Researcher: The target is an RNA-binding protein, and the sequence shown may be only one of its domains.
Target sequence: MTERVLQVAVEQQYFHAMLSGEKTEEYREANQYWTRRLDGREFDKVVITLGYPSKTDMKRRLEMPFTGISRKTIRHPHFGEKDLEVFAINIAPREQWTHDPALTHKKA
The binder is a nanobody, numbered sequentially along its chain.
Starting binder sequence: QVQLQESGGGLVQPGGSLRLSCAASGDVSSILILGWYRQSPGKQRELVATIFDDGGTDHVYSVKGRFTISRENAKNAWYLQMNSLKPEDTGVYYCHAILRNSPPSWGQGTQVTVSS

Backbone model:
């Protein structure tokens, strides 16, 4: 049975925040593109990449089980910005990651 | 364990340049990613630039073209060359290392002030 993978490219500040443990959710605007890909969908695995690295670049890649997506509304408190609906992709607790570039893999 | 020490901060006029240095000691080979963060008054600490142990670099948009992160392998030292400095670049600059098999390590910070 084919594994269902949600792959998401992020910028360096978000990638590093996930590696530092500061970031536990990744947002995508709930526009038509992301709604088609995320709404009502289930996945087995989440893959986070720093940009679009080569397939062999395991340093710029995080892998973890899919543990959920929720909808949220984000509001900027200043300058009259509209409320923005987003999908919040859960970043699994780091001990559950199946690939962590900052860990030497502990495989026997 | 890795210890990080920044140097090279100071007061500079707009349009000027500074070079920050980050010296690493201890288990330096465990550094996967070295980064520079900055914290401006009243703001959260933000990432500025990173360099991976394979030499790959990345810079945030606001400093792209003005700042350059680099590494001097022989000295276990990393640099942030800051050109065309602006008042909004004022803040405390921190060296930060994502380490293999250890929590990240932070330097103590060095003050950069850009004032006309």
């Amino acid at each position: 049975m084919t594994e269902r993978v949600l792959q998401v490219a992020v910028e360096q500040q978000y990638f590093h925040a996930m590696l530092s443990g500061e970031k536990t959710e990744e947002y995508r605007e709930a526009n038509q593109y992301w709604t088609r890909r995320l709404d009502g969908r289930e996945f087995d695995k989440v893959v986070i990449t720093l940009g679009y690295p080569s397939k062999t670049d395991m340093k710029r890649r995080l892998e973890m089980p899919f543990t959920g997506i929720s909808r949220k509304t984000i509001r900027h408190p200043h300058f009259g910005e509209k409320d923005l609906e987003v999908f919040a992709i859960n970043i699994a607790p780091r001990e559950q990651w199946t690939h962590d570039p900052a860990l030497t893999h502990k495989k026997a | 364990q890795v210890q990080l020490q920044e140097s090279g901060g100071g007061l500079v006029q707009p349009g000027g340049s500074l070079r920050l240095s980050c010296a690493a000691s201890g288990d330096v080979s465990s550094i996967l990613i070295l980064g520079w963060y900055r914290q401006s008054p009243g703001k959260q600490r933000e990432l500025v630039a990173t360099i991976f142990d394979d030499g790959g670099t990345d810079h945030v948009y606001s400093v792209k073209g003005r700042f350059t992160i680099s590494r001097e392998n022989a000295k276990n030292a990393w640099y942030l060359q800051m050109n065309s400095l602006k008042p909004e670049d004022t803040g405390v600059y921190y060296c930060h290392a994502i380490l293999r098999n250890s929590p990240p390590s932070w330097g103590q910070g060095t003050q950069v002030t850009v004032s006309s």
How does this starting design sit?

Modeller: One caution first: every effect on binding here comes from a computed interface score, not an experiment, and the structures are modelled too.

In the model, all three CDR loops touch the target. In CDR1, the binder's Leu32 lies against the target's Lys59, Pro101 and Ala102, while Ile33 meets His16. Framework Leu47 covers Gln12, Gln13 and His16. In CDR2, Thr50 touches His16, Phe52 rests on Leu50, Lys59 and Arg60, and Asp58 touches Gln12. Asp53 and Asp54 form salt bridges with Lys59 and Arg60 respectively. In CDR3, Ile98 reaches His16 and Leu19, Asn101 hydrogen-bonds with Ala102 and Thr104 and touches Leu103, and Pro104 meets Ser20. Arg100 contacts Ala102 but sits near Lys59, which carries the same charge.

Researcher: Take that as the parent. What does the CDR3 mutation Asn101 to Tyr do?

Modeller: It is predicted to weaken binding severely, so the parent stays. Asn101 is a compact polar residue bonded to target Ala102 and Thr104. With Tyr101 the model finds no placement it trusts, so there are no new contacts to read. Tyr's extra bulk may not fit here.

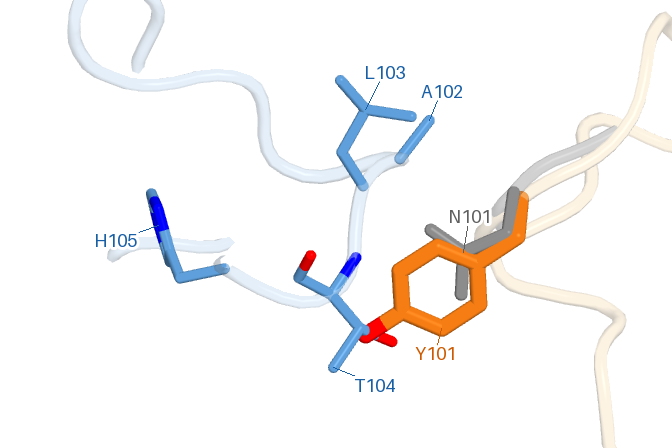
Asn101 to Tyr, laid onto the earlier design's pose, with the old side chain gray, the new one orange and target residues Ala102, Leu103, Thr104 and His105 blue. Dashes in these pictures mark polar contacts in a single prediction; a bond that most other predictions lack is treated as absent in the text.

Researcher: Also in CDR3, what about Ile98 to Tyr?

Modeller: This mutation is expected to hurt binding badly, and the parent is unchanged. Ile98 offers a purely nonpolar side chain to target His16 and Leu19. Tyr98 leaves the complex without a dependable pose, perhaps because it is larger and adds a polar hydroxyl.

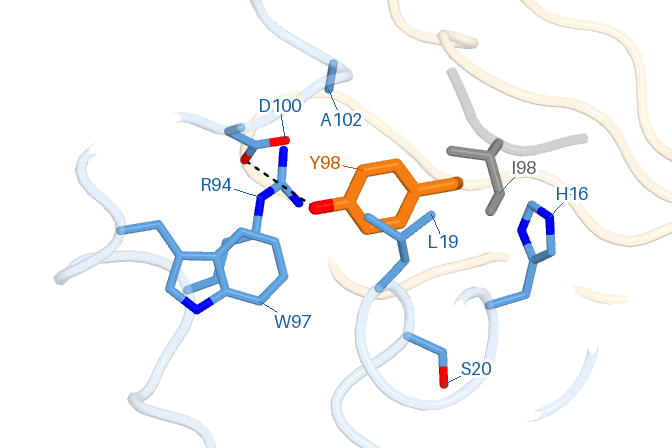
Ile98 to Tyr, with target residues including His16, Leu19 and Ser20.

Researcher: Pro104 touches the target's Ser20 near the end of CDR3. What if it becomes His?

Modeller: Binding is predicted to weaken greatly, and the parent stands. No reliable arrangement emerges with His104. Pro104 is nonpolar and His is polar, which may be what costs the design, though one lost contact with Ser20 hardly explains so large a drop.

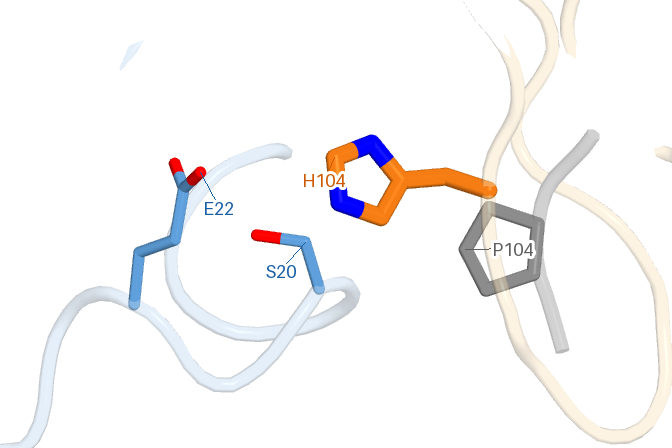
Pro104 to His, with target residues Ser20 and Glu22.

Researcher: In CDR2, Asp53 to Arg reverses a charge. How does that design fare?

Modeller: It is expected to hurt binding heavily, so the parent is kept. Asp53 pairs with the target's Lys59. Arg53 would set positive against positive, and repulsion is the likely reason the model no longer settles on a pose.

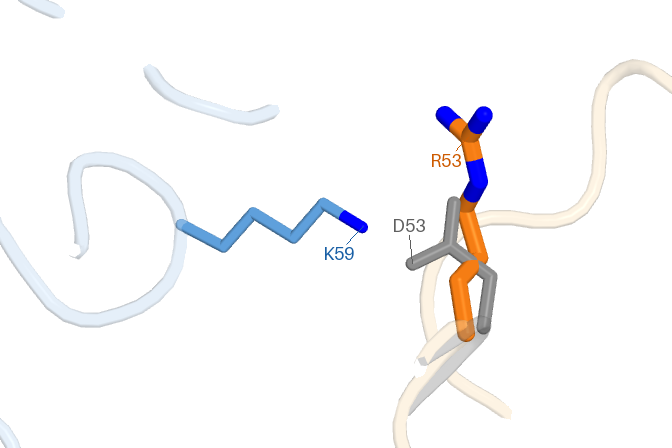
Asp53 to Arg, laid onto the earlier design's pose, with target residue Lys59.

Researcher: Next come two mutations together: Ile33 to Leu in CDR1 and His96 to Arg in CDR3.

Modeller: The pair is predicted to strengthen binding and becomes the parent. Leu33 still touches target His16. His96 only grazed Ser20, whereas Arg96 forms a salt bridge with Glu22, an attraction of opposite charges that may contribute. Elsewhere, Tyr37 and Thr50 gain hydrogen bonds to His16, but Asp54 loses its salt bridge with Arg60. The design doesn't separate the two mutations' effects.

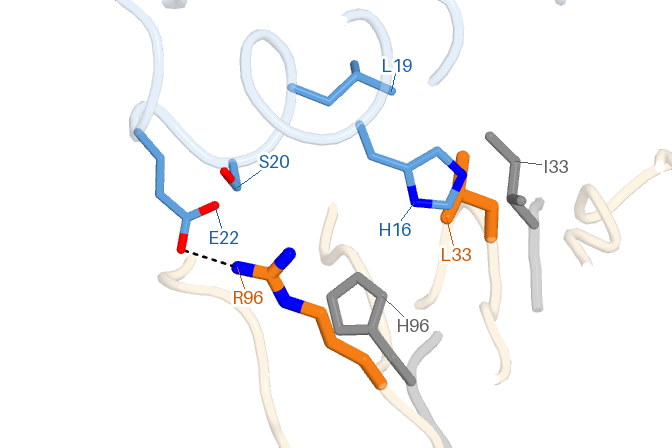
Ile33 to Leu and His96 to Arg, with target residues His16, Leu19, Ser20 and Glu22.

Researcher: In this parent, CDR1 residue Leu32 contacts the target's Leu19, Pro101 and Ala102. What does Leu32 to Phe do?

Modeller: It is expected to help binding, and Phe32 joins the parent. The same three target residues are touched before and after, so the contact list doesn't show the gain. Phe's larger aromatic face probably covers this nonpolar patch more fully.

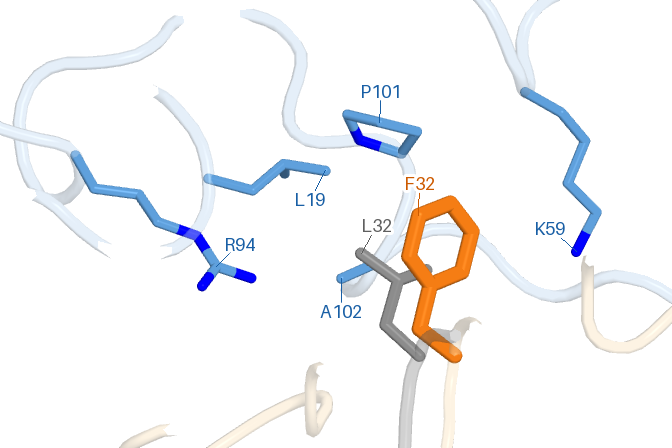
Leu32 to Phe, with target residues including Leu19, Lys59, Pro101 and Ala102.

Researcher: Now Phe52 to Pro in CDR2, combined with Pro104 to Leu in CDR3?

Modeller: Together they are predicted to weaken binding drastically, so neither is kept. Phe52 spans target Phe15, Leu50, Lys59 and Arg60, while Pro104 touches Ser20. The model has no trustworthy pose for the double mutant. Pro52 lacks the broad aromatic surface of Phe, a plausible cause, but Leu104 can't be cleared of blame.

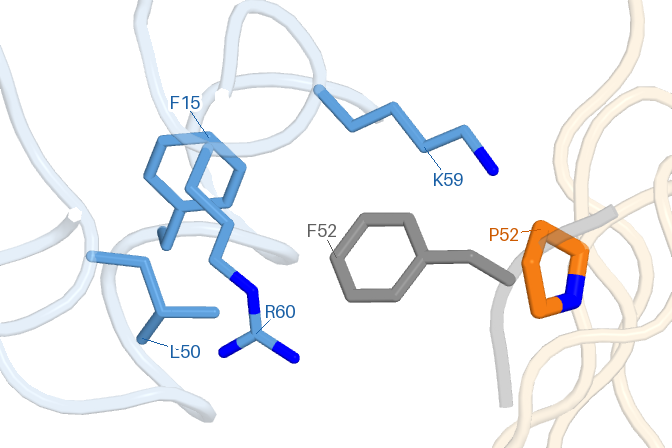
Phe52 to Pro, with target residues Phe15, Leu50, Lys59 and Arg60.

Researcher: What if both CDR1 contacts become Trp, with Phe32 to Trp and Leu33 to Trp?

Modeller: That design is expected to hurt binding severely, and the parent remains. Phe32 had covered Leu19, Pro101 and Ala102, and Leu33 had touched His16. With two Trp residues the placement is no longer credible. Too much added bulk is one possible reason, but the pair doesn't reveal which Trp matters more.

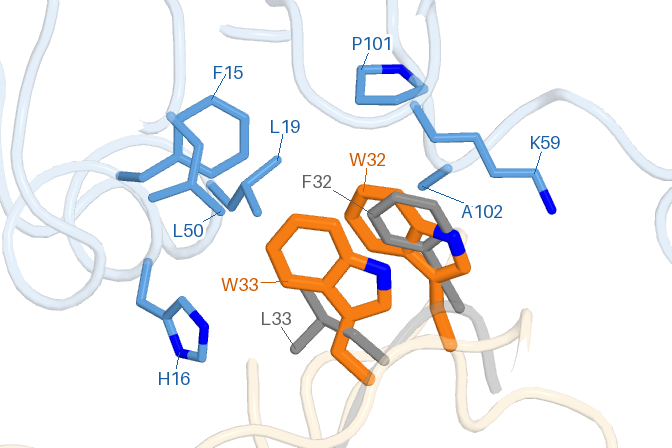
Phe32 to Trp and Leu33 to Trp, with target residues including His16, Leu19, Pro101 and Ala102.

Researcher: Two CDR2 mutations next, Gly56 to Ser and Asp58 to Glu.

Modeller: They are predicted to strengthen binding and enter the parent together. Gly56 was only close to target Arg60, while Ser56 hydrogen-bonds to it. Asp58 touched Gln12; Glu58 keeps that contact, adds Leu50 and forms a salt bridge with Arg60. Glu's longer acidic side chain probably helps it reach Arg60, though the gain belongs to the pair.

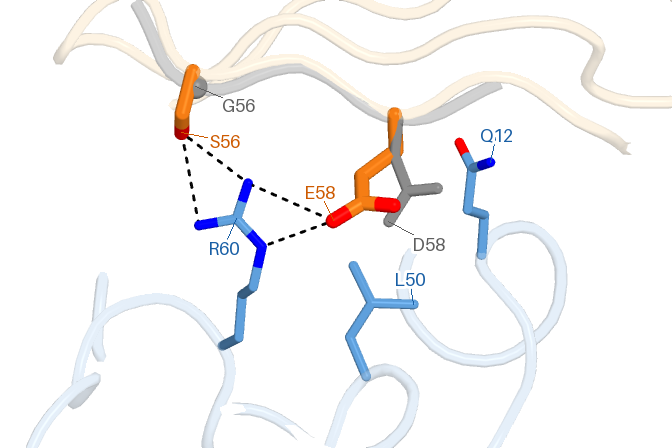
Gly56 to Ser and Asp58 to Glu, with target residues Gln12, Leu50 and Arg60.

Researcher: How about Asp53 to Ser in CDR2 with Arg100 to Leu in CDR3?

Modeller: The combination is expected to hurt binding, so the parent holds. Asp53 has its salt bridge with Lys59 and also touches Lys106; Ser53 touches only His105. Arg100's side chain hydrogen-bonds to the backbone of Ala102, which Leu100 can only pack against. Asp54 picks up a salt bridge with Lys59, evidently not enough to compensate. Lost polar and charged contacts fit the result, without showing which mutation costs more.

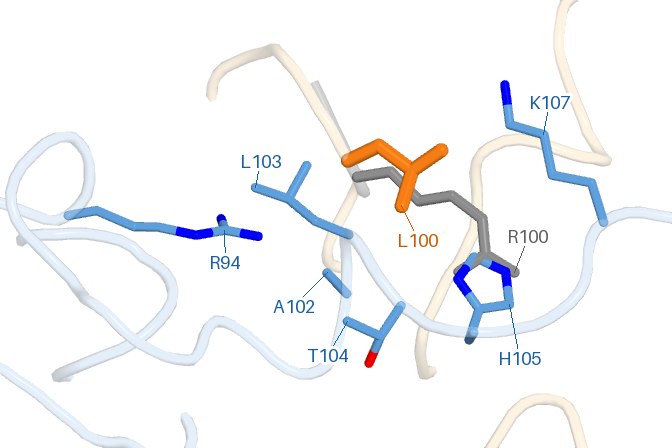
Arg100 to Leu, with target residues including Arg94, Ala102, Leu103 and Thr104.

Researcher: And Asp54 to Asn in CDR2 with Arg100 to Tyr in CDR3?

Modeller: Binding is predicted to stay about level, and the parent is retained. Asn54 keeps Asp54's contact with target Lys59. Tyr100 gives up Arg100's hydrogen bonds to Arg94 and Ala102, but gains one to Lys59 and touches Thr104 as well as Ala102. Asn101 also bonds with Ala102 again, while Glu58 loses its contact with Gln12. These gains and losses may roughly cancel.

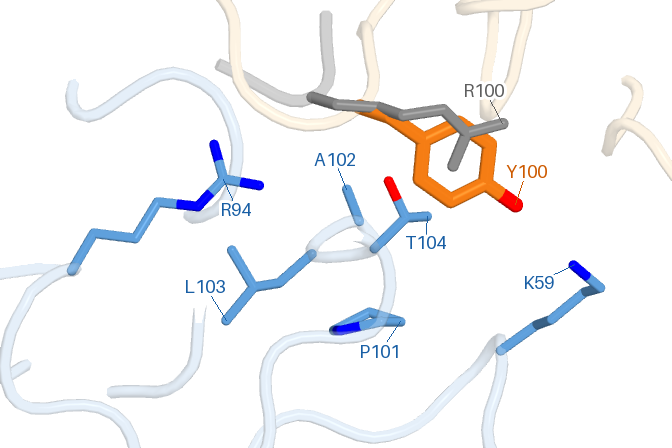
Arg100 to Tyr, with target residues including Lys59, Ala102, Leu103 and Thr104.

Researcher: Back to position 104, this time Pro104 to Phe alone?

Modeller: It is expected to make little difference, so the parent keeps Pro104. Both side chains rest on target Ser20. Both are nonpolar, which may be why the swap is tolerated.

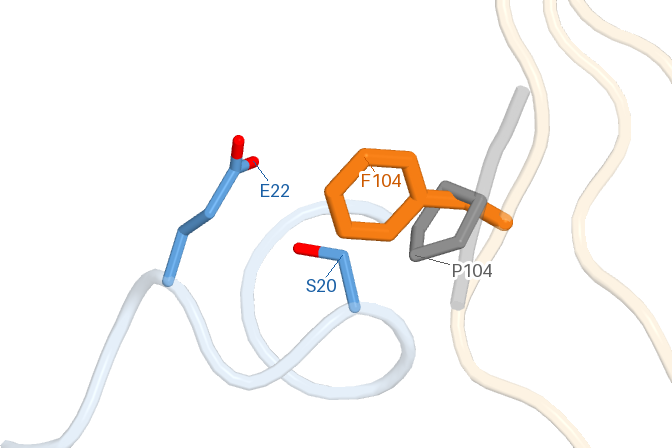
Pro104 to Phe, with target residues Ser20 and Glu22.

Researcher: In CDR1, Gly35 sits beside the target's His16 but hardly contacts it. What about Gly35 to His?

Modeller: The mutation is predicted to weaken binding, and the parent is unchanged. His35 does gain a hydrogen bond and packing with His16. In exchange, Tyr37 loses its hydrogen bond to that residue, Leu47 loses its contact there, and Phe32 moves off Lys59. The larger side chain probably crowds its neighbours.

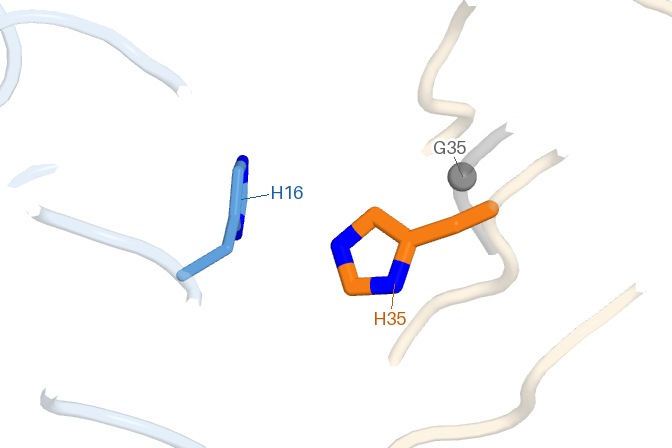
Gly35 to His, with target residue His16.

Researcher: Two CDR2 mutations again: Thr50 to Ser and Asp53 to Trp.

Modeller: Together they are expected to hurt binding, so the parent stays. Ser50 keeps the hydrogen bonds to target Gln12 and His16 but loses Thr50's packing on His16. Trp53 swaps Asp53's salt bridge with Lys59 for contacts with His105 and Ala108. Asp54 does gain a salt bridge with Lys59, but Ser56 drops its bond to Arg60. Losing the acidic group at 53 is a likely factor, not an isolated one.

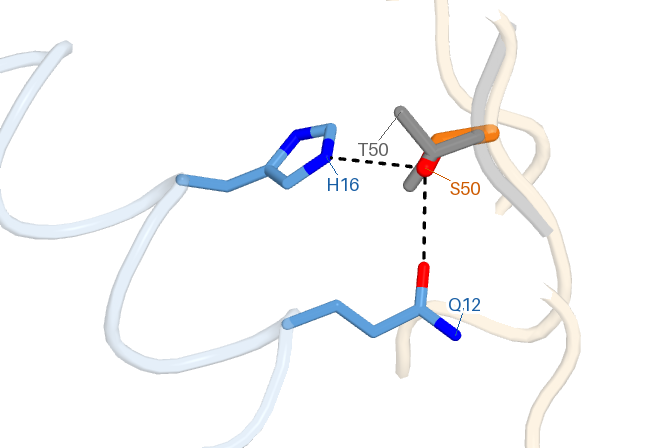
Thr50 to Ser, with target residues Gln12 and His16.

Researcher: What about Phe32 to Trp in CDR1 with Asn101 to Tyr in CDR3?

Modeller: This design is predicted to weaken binding, and the parent is kept. Trp32 still covers Leu19, Pro101 and Ala102, but not Lys59, which Phe32 touches in the parent. Tyr101 packs against Leu103, where Asn101 made only slight contact, yet Arg100 comes away from Ala102. The added bulk may disturb this packing, though neither mutation can be singled out.

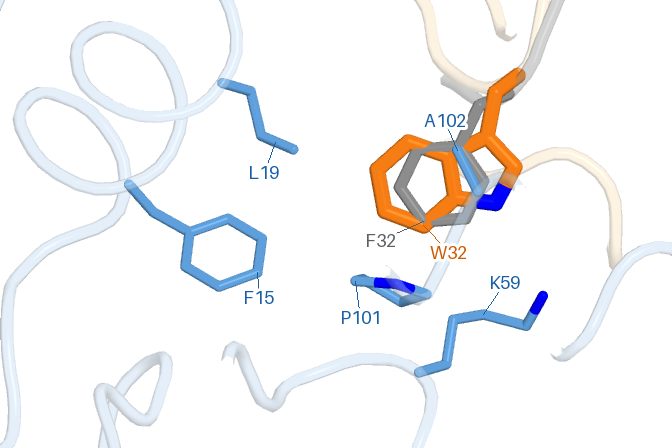
Phe32 to Trp, with target residues including Leu19, Lys59, Pro101 and Ala102.

Researcher: Does Leu33 to Ile matter on its own?

Modeller: Hardly: binding is expected to remain about the same, and Leu33 stays in the parent. Ile33 sits more loosely near Phe15, His16 and Leu19. The two side chains are similar in size and equally nonpolar, which fits the small effect.

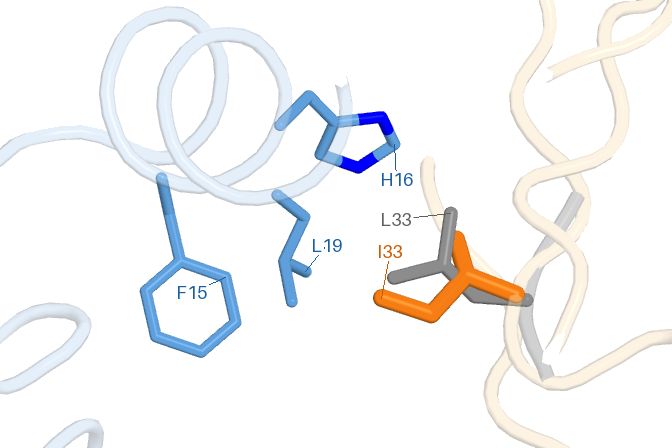
Leu33 to Ile, with target residues Phe15, His16 and Leu19.

Researcher: And Ser56 to Gly in CDR2 with Arg96 to His in CDR3?

Modeller: The pair is predicted to weaken binding, so the parent stands. Gly56 loses the hydrogen bond to target Arg60, and His96 holds no lasting contact in place of Arg96's salt bridge with Glu22. Both losses fit the result, but their shares are unknown.

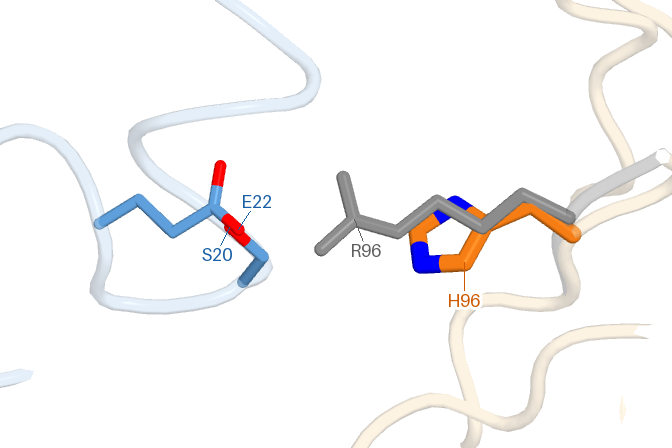
Arg96 to His, with target residues Ser20 and Glu22.

Researcher: Which design finishes as the overall best?

Modeller: The parent carrying Phe32, Leu33, Ser56, Glu58 and Arg96. It is predicted to bind far more strongly than the starting design, and its modelled pose is confident.
Final binder sequence: QVQLQESGGGLVQPGGSLRLSCAASGDVSSIFLLGWYRQSPGKQRELVATIFDDGSTEHVYSVKGRFTISRENAKNAWYLQMNSLKPEDTGVYYCRAILRNSPPSWGQGTQVTVSS

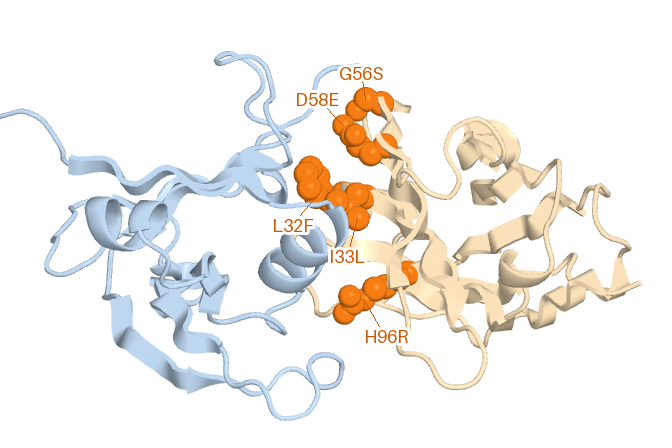
The whole final complex, with the target pale blue, the binder pale orange and the side chains that differ from the start shown as orange spheres.

Researcher: What does this target want from a binder?

Modeller: The predictions favor nonpolar side chains over the target's greasy patches. Phe32 suits Leu19, Pro101 and Ala102, and is the one gain a single mutation isolates. Position 33 accepts Leu or Ile against His16. Ile98 should stay nonpolar beside Leu19 and Ser20, and Phe52 seems valuable across Phe15, Leu50, Lys59 and Arg60, though its replacement was tested only in a pair. Position 104 takes Pro or Phe, but not His.

Charge should oppose the target's. Asp53 faces Lys59, and Arg there is heavily penalized. Glu58 with Ser56 suits Arg60, and Arg96 suits Glu22, but those benefits come from paired mutations. The negative charge at 54 looks less critical, since Asn is tolerated alongside Tyr100. At 100, Arg or Tyr can supply polar contacts; Leu appears only in a weaker pair.

The predictions also advise against bulk in tight places: keep Gly35 and Asn101 small, and be wary of Trp at 32 and 33, seen only in losing combinations. A new contact isn't a gain if it costs its neighbours theirs.